# An antibody Fv against a DUF971 domain-containing protein

Target, a DUF971 domain-containing protein from Pseudomonadota: MMNVPHEIRLNAERNVLTLVYADAIYDLSAEYLRVYSPSAEVRGHGVGQEILQTGKRFVQITNLVGAGNYALKICFSDGHDSGLYDWHYLHNLAIKHDILWQDYLTRLNDAACSREFDDQAKKTVHGCGTCGKH

Starting Fv: VH: QVQLQQSGAELVRPGTSVKISCKASGYTFTSYFMGWVKQRPGHGLEWIGDIYPGSGKTNYNEKFKGKATLTADTSSSTAYMQLSSLTSEDSAVYFCATSVFAVYYWGQGTTLTVSS VL: DIQMTQSSSSFSVSLGDRTTITCKASEDIVDWLAWFQQKPGNAPRLLISGATTLQTGVPSRFSGSGSGKDYTLSITSLQTEDVATYYCQQQLHLPRTFGGGTKLEIK

The predicted pose of the binder on its target:
């Protein structure tokens, strides 16, 4: 199945990436892309080891770099540049957006964390603490 | 089969407004962005903005915010661009254009002359 | 805004010769680049999409290449009907931006 969009566009504010497919368009915020980055920093080292990302509400996409014909490297204003988004993964993020976004918001709420503040501590599975471990 | 038919040439006075139409046929009008492009002699091609007729979502080049207003009428499959507060700098050929299945189609162009 | 630079505004070329037209983007555009041909009095015509994909009905003497920031349109065996102005357009960033155009003329 071909998952490459007909058109992509990064808006002038660099906070929304739009993917255009034959039957739909999807606006993916930079925050959404950032908190679901496929990098090890976010995914951890296996299923159930995902690290909750906080304080990403105002992140921007600073650069887009091609990786062959199959993927897009997305660089963010907070310095995160290790996420390689293949077209299949991007398509999944687009079609599952409402479910994944709601899941993210629920995880933030359960951990009493903020979209606006990042105290620089990375959490293992759940939880938002000060600069210490949880 | 995809066709974009634009309204005819306009000769107008400075300070007035004009509305240029682009009637689409041969594809699903509501499913593709419709863009607008300005061409002046010696200035090349400038992207003004686009509209997604299915939702009315618009994107503007900052240079044309306040100058151009993009709308669409889905019942007639027609996109419109209104240009306001016209000056001689607005004298140009204006094109509508759309990408349908990665093929880019252009209207025939509408010549606007703003004469003092 | 992404600047698209076509370094030559015009070329004079002999029939049957090979020519190339270059287009440079100020940022990586990930092969989201189109080439258009425009003859006087007409709307632009799409030749190449996605940097390399030749459009149906466009002669095979046209080809596109490049990646990242640097892109090239090539015409082998130039014909009289190829006299036109050629524009590149980046199709990744908003606002969309065009190169300044390159006019081909026959000697």
């Amino acid at each position: 199945m071909m998952n490459v969009p007909h058109e992509i566009r990064l808006n002038a504010e660099r906070n929304v990436l739009t993917l255009v497919y034959a039957d739909a368009i999807y606006d993916l915020s930079a925050e959404y892309l950032r908190v679901y980055s496929p990098s090890a920093e976010v995914r951890g080292h296996g299923v159930g080891q995902e690290i909750l990302q906080t304080g990403k509400r105002f992140v921007q996409i600073t650069n887009l770099v091609g990786a062959g014909n199959y993927a897009l490297k997305i660089c963010f204003s907070d310095g995160h540049d290790s996420g390689l988004y293949d077209w299949h993964y991007l398509h999944n993020l687009a079609i599952k957006h409402d479910i994944l976004w709601q899941d993210y918001l629920t995880r933030l709420n359960d951990a009493a964390c903020s979209r606006e503040f990042d105290d620089q501590a990375k959490k293992t599975v759940h939880g938002c603490g000060t600069c210490g471990k949880h | 089969q995809v066709q974009l038919q634009q309204s005819g040439a306009e000769l107008v006075r400075p300070g007035t407004s004009v509305k240029i139409s682009c009637k689409a046929s041969g594809y699903t009008f509501t499913s593709y962005f419709m863009g607008w492009v300005k061409q002046r002699p010696g200035h090349g091609l400038e992207w003004i903005g686009d509209i997604y007729p299915g939702s009315g979502k618009t994107n503007y080049n900052e240079k044309f915010k306040g100058k151009a207003t993009l709308t669409a009428d889905t019942s007639s499959s027609t996109a419109y661009m209104q240009l306001s507060s016209l000056t001689s700098e607005d004298s140009a050929v204006y094109f509508c254009a759309t990408s349908v299945f990665a093929v880019y189609y252009w209207g025939q162009g509408t010549t606007l002359t703003v004469s003092s | 805004d992404i600047q698209m630079t076509q370094s030559s505004s015009s070329f004079s070329v002999s029939l049957g010769d090979r020519t190339t037209i270059t287009c440079k983007a100020s940022e990586d555009i990930v092969d989201w680049l189109a080439w258009f041909q425009q003859k006087p009095g007409n709307a632009p015509r799409l030749l190449i999409s996605g940097a390399t994909t030749l459009q149906t009905g466009v002669p095979s003497r046209f080809s596109g290449s490049g990646s990242g920031k640097d892109y090239t349109l090539s015409i082998t065996s130039l014909q009289t009907e190829d006299v036109a102005t050629y524009y590149c357009q980046q199709q990744l960033h908003l606002p969309r931006t065009f190169g300044g155009g390159t006019k081909l003329e026959i000697k």

The site covers target strand residues His6 to Leu10, Thr18, Val20, Ile25, Asp27, Leu64 to Gly66 and Leu72, with loop residues Pro5, Asn11, Ala12, Arg14, Ala22 and Asp23. Numbering is sequential along each chain, not by an antibody scheme. All structures and effects here come from computation, not experiment. Each candidate is compared with the parent sequence, the best design up to that point.

## 1. Heavy-chain D50W, light-chain L92G/L94W

Grafting D50W/L92G/L94W onto the parent sequence is predicted to loosen its grip greatly. In the parent, heavy-chain Asp50 forms a salt bridge with target Arg9, while light-chain Leu92 and Leu94 in CDR-L3 pack along the same strand and make backbone hydrogen bonds with target Leu10. The candidate has no reliable pose. Lost charge, glycine's flexibility or tryptophan's bulk could each contribute.

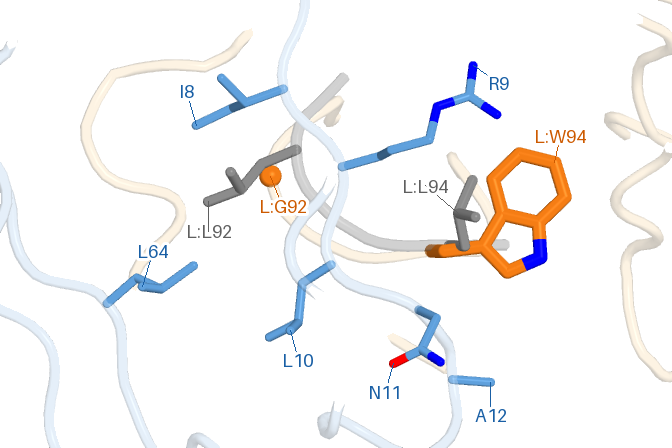
Light-chain L92G/L94W overlaid on the parent pose near target Ile8 to Ala12 and Leu64, with old side chains gray, new ones orange and target residues blue. Throughout, dashed lines are the polar contacts of just the one model drawn; the description keeps to bonds found in a majority of the models.

## 2. Heavy-chain F33L/K57L, light-chain L92F

Once F33L/K57L/L92F is in the sequence, affinity is expected to be far lower. Heavy-chain Phe33 in CDR-H1 normally covers target Arg9, Val20 and Ile25, and heavy-chain Lys57 pairs with target Asp27. Leucine reproduces neither the ring nor the charge, and light-chain Phe92 may crowd target Ile8 and Leu64. No dependable complex emerges to test these ideas.

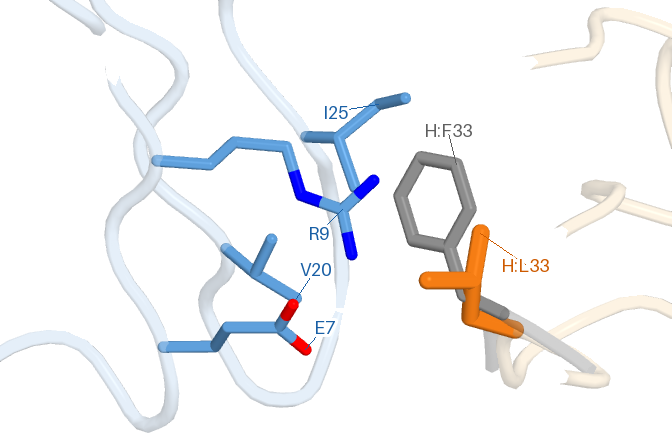
Heavy-chain F33L on the parent pose, with target Glu7, Arg9, Val20 and Ile25.

## 3. Heavy-chain F101L, light-chain V30T/D31E

The F101L/V30T/D31E candidate is set against the parent, and its modelled binding is far inferior. In the parent, heavy-chain Phe101 rests on target His6, light-chain Val30 lies against target Leu64 to Gly66 and Leu72, and light-chain Asp31 grazes target Asn69. Threonine brings a hydroxyl to a largely nonpolar patch, a possible cost, but the new pose is unresolved.

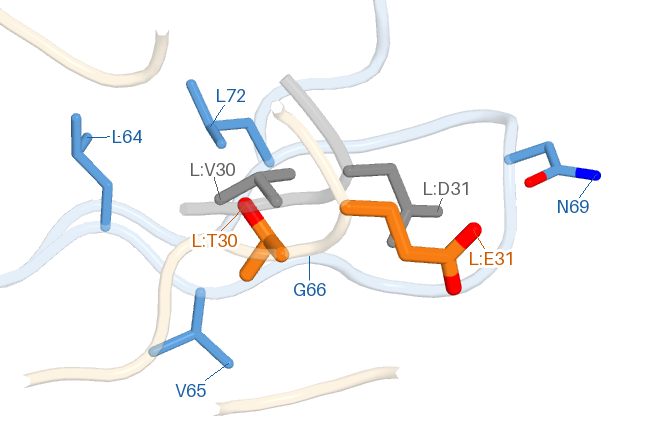
Light-chain V30T/D31E on the parent pose, with target Leu64 to Gly66, Asn69 and Leu72.

## 4. Heavy-chain Y52W, light-chain E27Q/Q91F

Following Y52W/E27Q/Q91F, predicted binding is sharply reduced. Neutralizing light-chain Glu27 removes its salt bridge with target Arg14. Larger rings replace heavy-chain Tyr52, which leans on target Ile25, and light-chain Gln91, which only brushes target Ile8. Without a credible pose, lost charge and crowding cannot be told apart.

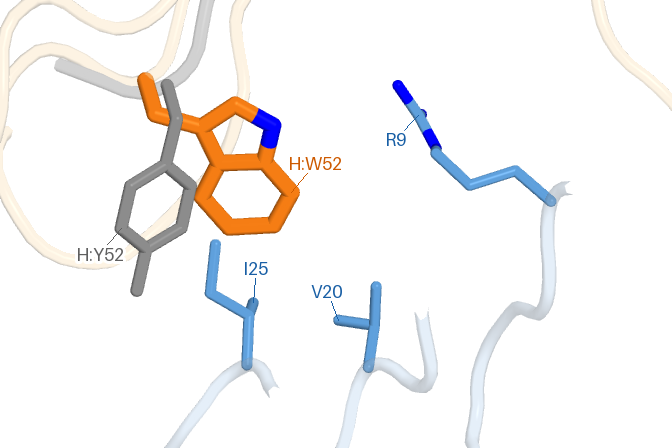
Heavy-chain Y52W on the parent pose, with target Arg9, Val20 and Ile25.

## 5. Heavy-chain S31H

Computed binding strength for the S31H candidate seems far lower than for the parent. Heavy-chain Ser31 in CDR-H1 has no consistent contact with the target, yet with histidine there the complex cannot be modelled convincingly. The contacts do not explain this result.

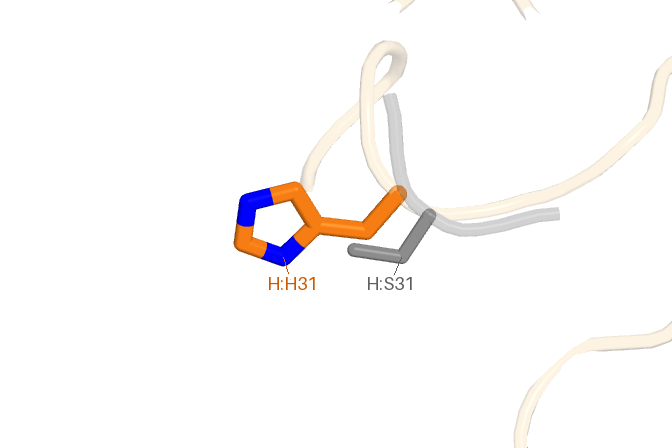
Heavy-chain S31H on the parent pose, with no target residue close enough to draw.

## 6. Heavy-chain D50N/Y52F/N59K

Grafting D50N/Y52F/N59K onto the parent greatly weakens its predicted grip, leaving no trustworthy pose. All three changes lie in CDR-H2. Heavy-chain Phe52 keeps a ring for target Ile25. Heavy-chain Asn50 escapes the like charge of target Glu7 but gives up the salt bridge with target Arg9, and heavy-chain Lys59 puts positive charge where asparagine skims that arginine. The surroundings of Arg9 plausibly become too positive.

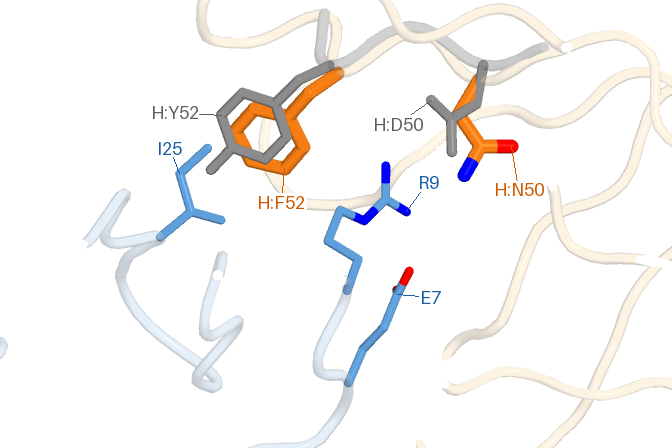
Heavy-chain D50N/Y52F on the parent pose, with target Glu7, Arg9 and Ile25.

## 7. Heavy-chain Y32P/F33V/K57D

With Y32P/F33V/K57D in the sequence, expected affinity is much lower. Heavy-chain Tyr32 has only marginal contact with target Ala22, but proline could distort CDR-H1. Heavy-chain Val33 offers less cover for target Arg9, Val20 and Ile25, and heavy-chain Asp57 would face target Asp27 with a like charge. The pose is undetermined, so these remain inferences.

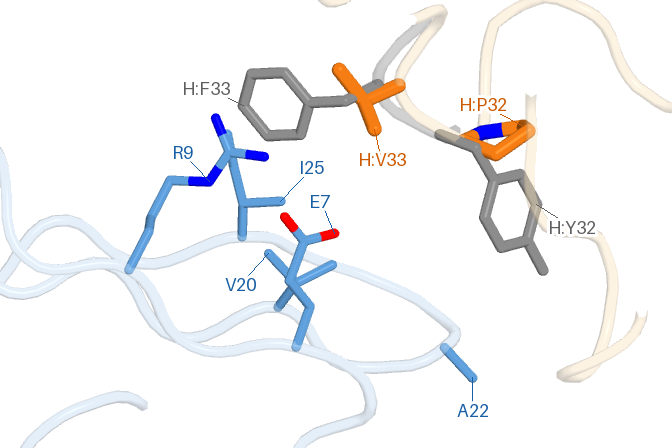
Heavy-chain Y32P/F33V on the parent pose, with target Glu7, Arg9, Val20, Ala22 and Ile25.

## 8. Heavy-chain F33L, light-chain D28L/V30A

Set against the parent, the F33L/D28L/V30A candidate shows far inferior computed binding and no settled pose. Light-chain Asp28 only skirts target Leu64 to Gly66. The other changes shrink light-chain Val30 on that stretch and heavy-chain Phe33 over target Val20 and Ile25, probably thinning the packing on both patches.

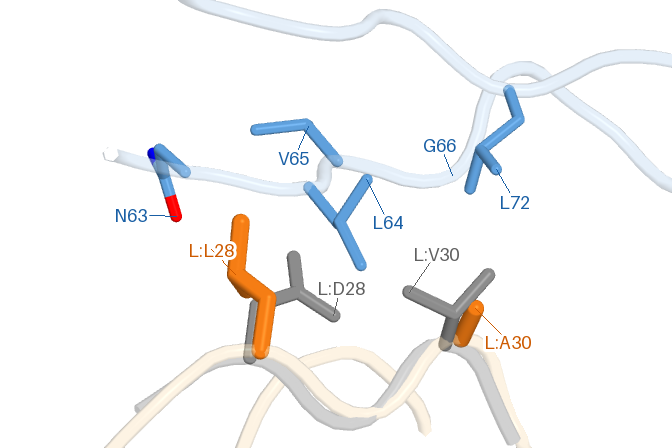
Light-chain D28L/V30A on the parent pose, with target Asn63 to Gly66 and Leu72.

## 9. Light-chain R96F

Following R96F, predicted binding is greatly enhanced. Light-chain Arg96 in CDR-L3 forms a salt bridge with target Glu7 and a hydrogen bond to the backbone of target Ile8, but it also sits beside the positive target Arg9. Phenylalanine gives up both bonds and packs against Arg9. Replacing repulsion with a ring, a good partner for arginine, apparently outweighs the loss.

The pose also shifts. Heavy-chain Ser31 now hydrogen-bonds to the backbone of target Ala22, heavy-chain Tyr52 reaches target Val20, and heavy-chain Asp50 no longer lies close to target Glu7. Light-chain Val30 trades target Gly66 and Leu72 for Asn63. This candidate becomes the parent.

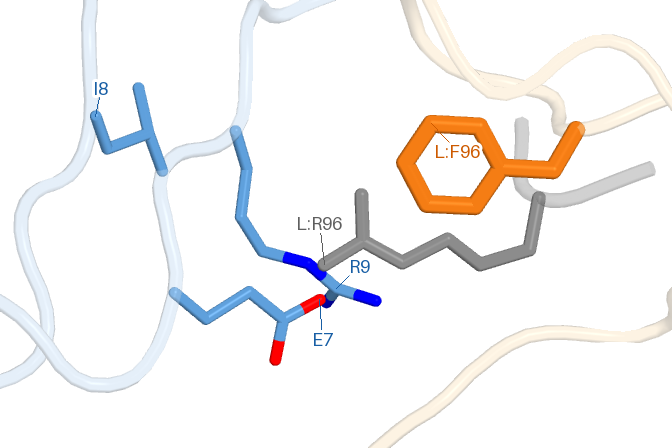
Light-chain R96F with target Glu7, Ile8 and Arg9.

## 10. Heavy-chain S31H, light-chain V30L/Q91L

Modelled binding strength for S31H/V30L/Q91L seems lower than for the parent. Heavy-chain His31 exchanges the hydrogen bond to target Ala22 for packing on target Asp23. Light-chain Leu30 meets target Leu64 and Val65 instead of Asn63 and Val65, and light-chain Leu91 just reaches target Ile8. Light-chain Leu92 regains its hold on target Ile8 and Leu10, but heavy-chain Phe33 and Tyr52 both leave target Val20, which may outweigh the gains.

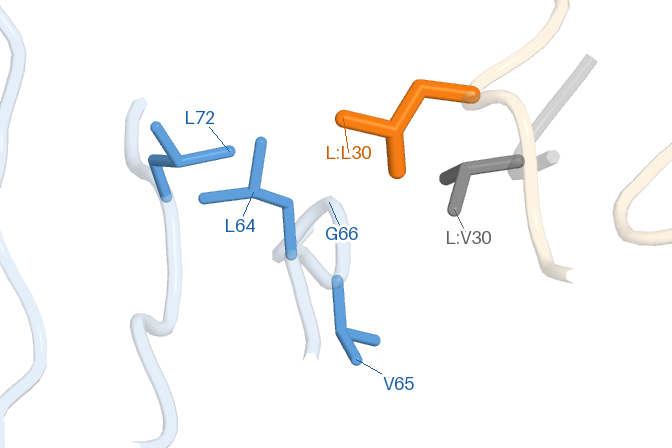
Light-chain V30L, with the parent overlaid on the new pose, near target Leu64 to Gly66 and Leu72.

## 11. Light-chain H93F

Grafting H93F onto the parent leaves its predicted grip about the same. Both histidine and phenylalanine at this CDR-L3 position lie against target Leu10 and Arg14, suggesting that either ring serves. Other contacts are gained and lost with little net effect, and the parent is retained.

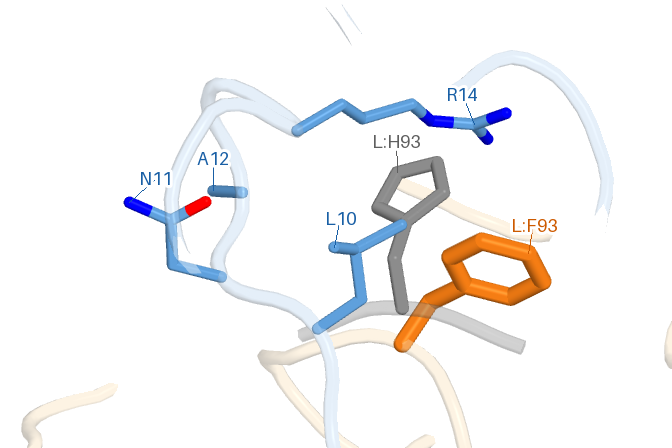
Light-chain H93F with target Leu10, Asn11, Ala12 and Arg14.

## 12. Heavy-chain F33S, light-chain L92D/F96W

Once F33S/L92D/F96W is introduced, affinity is expected to be far lower. Both rings against target Arg9 change: heavy-chain Phe33 becomes small and polar, and light-chain Phe96 grows. Light-chain Asp92 adds charge where leucine lightly touches the nonpolar target Leu10. No reliable pose results, and any of the three could be responsible.

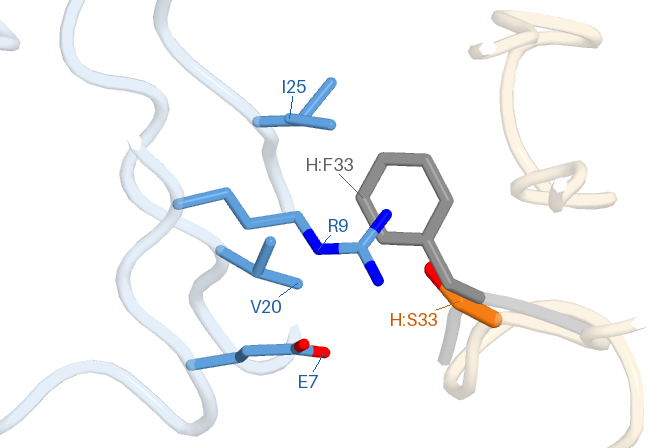
Heavy-chain F33S on the parent pose, with target Glu7, Arg9, Val20 and Ile25.

## 13. Heavy-chain Y52N

The Y52N candidate is set against the parent, and its computed binding is essentially indistinguishable. Heavy-chain Tyr52 packs against target Val20 and Ile25, whereas asparagine only grazes Ile25. The pose shifts, bringing light-chain Trp32 onto target His6 and Glu7, which may compensate. The ring appears dispensable, though the change is not carried forward here.

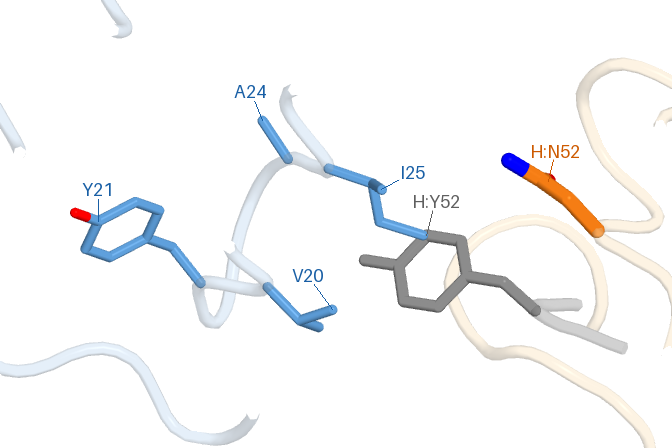
Heavy-chain Y52N with target Val20, Tyr21, Ala24 and Ile25.

## 14. Heavy-chain S31T/Y52P, light-chain L94E

Following S31T/Y52P/L94E, modelled binding falls steeply and the pose becomes uncertain. Heavy-chain Thr31 keeps a hydroxyl where serine bonds to target Ala22. Since heavy-chain Tyr52 can give up its packing, any cost of proline more likely involves the loop backbone. Light-chain Glu94 adds charge where leucine lies against target Asn11 and pairs with the backbone of target Leu10.

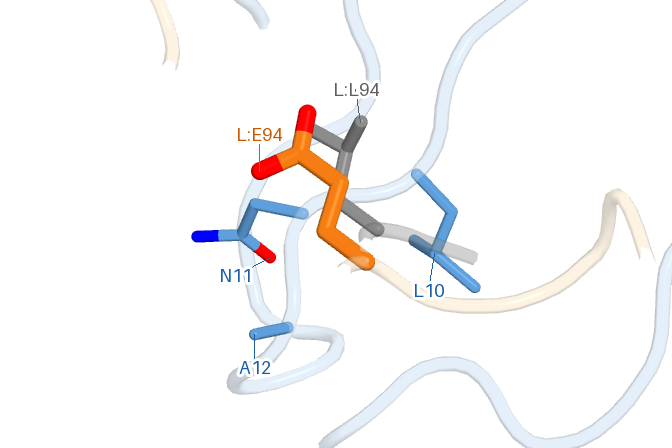
Light-chain L94E on the parent pose, with target Leu10, Asn11 and Ala12.

## 15. Heavy-chain Y32H/Y52N/F101L

Predicted binding strength for Y32H/Y52N/F101L seems higher than for the parent. Heavy-chain Tyr32 rests on target His6, while its replacement only brushes target Tyr21, Ala22 and Ile25. Heavy-chain Leu101 in CDR-H3 takes up target His6 and Ala22, where Phe101 had no stable contact in this parent. Heavy-chain Asn52 again just skims target Ile25.

The pose shifts, bringing heavy-chain Phe33 onto target Thr18, Ser31 onto target Asp23 and Ser99 onto target Glu7. Smaller side chains may let the heavy chain seat differently. Y52N alone is neutral and F101L also appears in candidate 3, so the credit belongs to the combination, which becomes the parent.

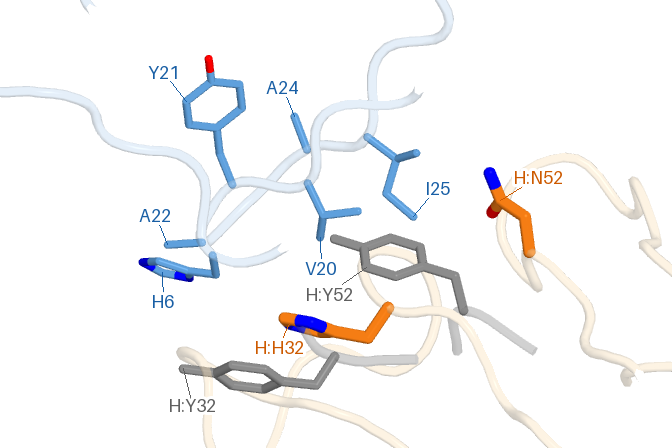
Heavy-chain Y32H/Y52N with target His6, Val20, Tyr21, Ala22, Ala24 and Ile25.

## 16. Heavy-chain F33G, light-chain V30S/W32F

Grafting F33G/V30S/W32F onto the parent is predicted to loosen its grip severely. Heavy-chain Phe33 spans target Arg9, Thr18, Val20 and Ile25, light-chain Val30 covers target Leu64 and Val65, and light-chain Trp32 rests on target Ile8. All three shrink, and the lost nonpolar surface probably explains why no convincing pose remains.

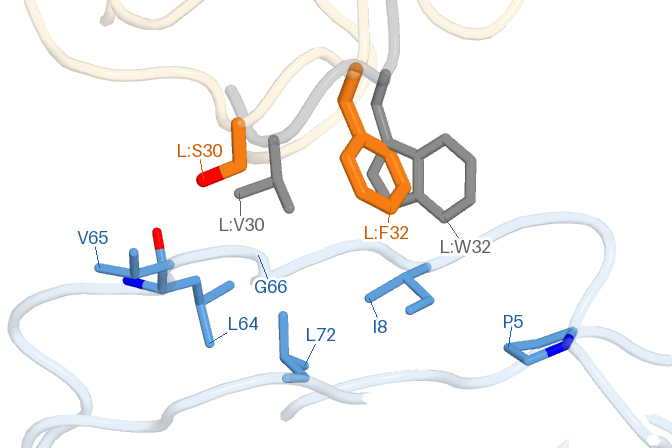
Light-chain V30S/W32F on the parent pose, with target Pro5, Ile8, Leu64 to Gly66 and Leu72.

## 17. Heavy-chain S31H/A102G, light-chain H93F

Once S31H/A102G/H93F is in the sequence, expected affinity is higher. Heavy-chain His31 keeps serine's packing on target Asp23 without its hydrogen bond to that backbone. Heavy-chain Gly102, like alanine, only grazes target His6. Light-chain Phe93 sits firmly against target Leu10 and Arg14, which histidine touches lightly in this parent.

That packing may help, but no change is isolated here. On earlier parents H93F alone is neutral and S31H alone is strongly unfavorable, so context seems to matter. All three are carried forward.

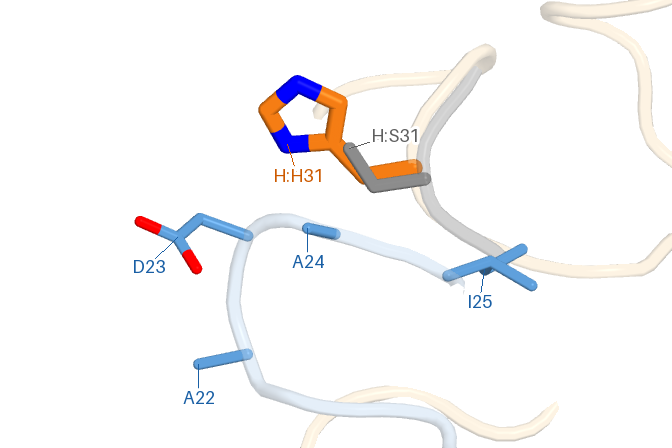
Heavy-chain S31H with target Ala22, Asp23, Ala24 and Ile25.

## The resulting design

Candidate 17 is the best overall, with a confidently modelled interface and far stronger predicted binding than the starting Fv. It carries heavy-chain S31H/Y32H/Y52N/F101L/A102G and light-chain H93F/R96F.

Final Fv: VH: QVQLQQSGAELVRPGTSVKISCKASGYTFTHHFMGWVKQRPGHGLEWIGDINPGSGKTNYNEKFKGKATLTADTSSSTAYMQLSSLTSEDSAVYFCATSVLGVYYWGQGTTLTVSS VL: DIQMTQSSSSFSVSLGDRTTITCKASEDIVDWLAWFQQKPGNAPRLLISGATTLQTGVPSRFSGSGSGKDYTLSITSLQTEDVATYYCQQQLFLPFTFGGGTKLEIK

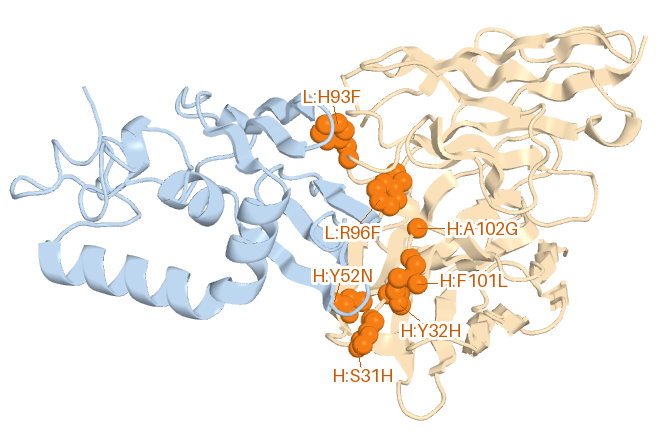
The final complex, with the target pale blue, the binder pale orange and side chains that differ from the start as orange spheres.

## What the target wants

The predictions favor surrounding target Arg9 with rings and negative charge: heavy-chain Phe33, light-chain Phe96 and heavy-chain Asp50. Replacing the neighboring light-chain arginine with phenylalanine is the one large gain traced to a single change, even though it costs a salt bridge.

Along the same strand, they favor light-chain Trp32 over target His6 to Ile8, and light-chain Leu92 and Leu94 with their backbone hydrogen bonds to target Leu10. Light-chain position 93 suits a ring against target Leu10 and Arg14, and light-chain Val30 suits target Leu64 and Val65. On the heavy chain, Leu101 covers target His6 and Ala22, Ser99 hydrogen-bonds to target Glu7, and His31 meets target Asp23, though histidine there is favorable only in the final combination. Heavy-chain position 52 needs no ring. Salt bridges from heavy-chain Lys57 to target Asp27 and light-chain Glu27 to target Arg14 complete the interface.

The predictions disfavor positive charge beside target Arg9. They also argue against shrinking heavy-chain Phe33 or light-chain Val30, putting charge at light-chain 92 or 94, and breaking the remaining salt bridges, although those changes are tested only in combination and their individual costs are unknown.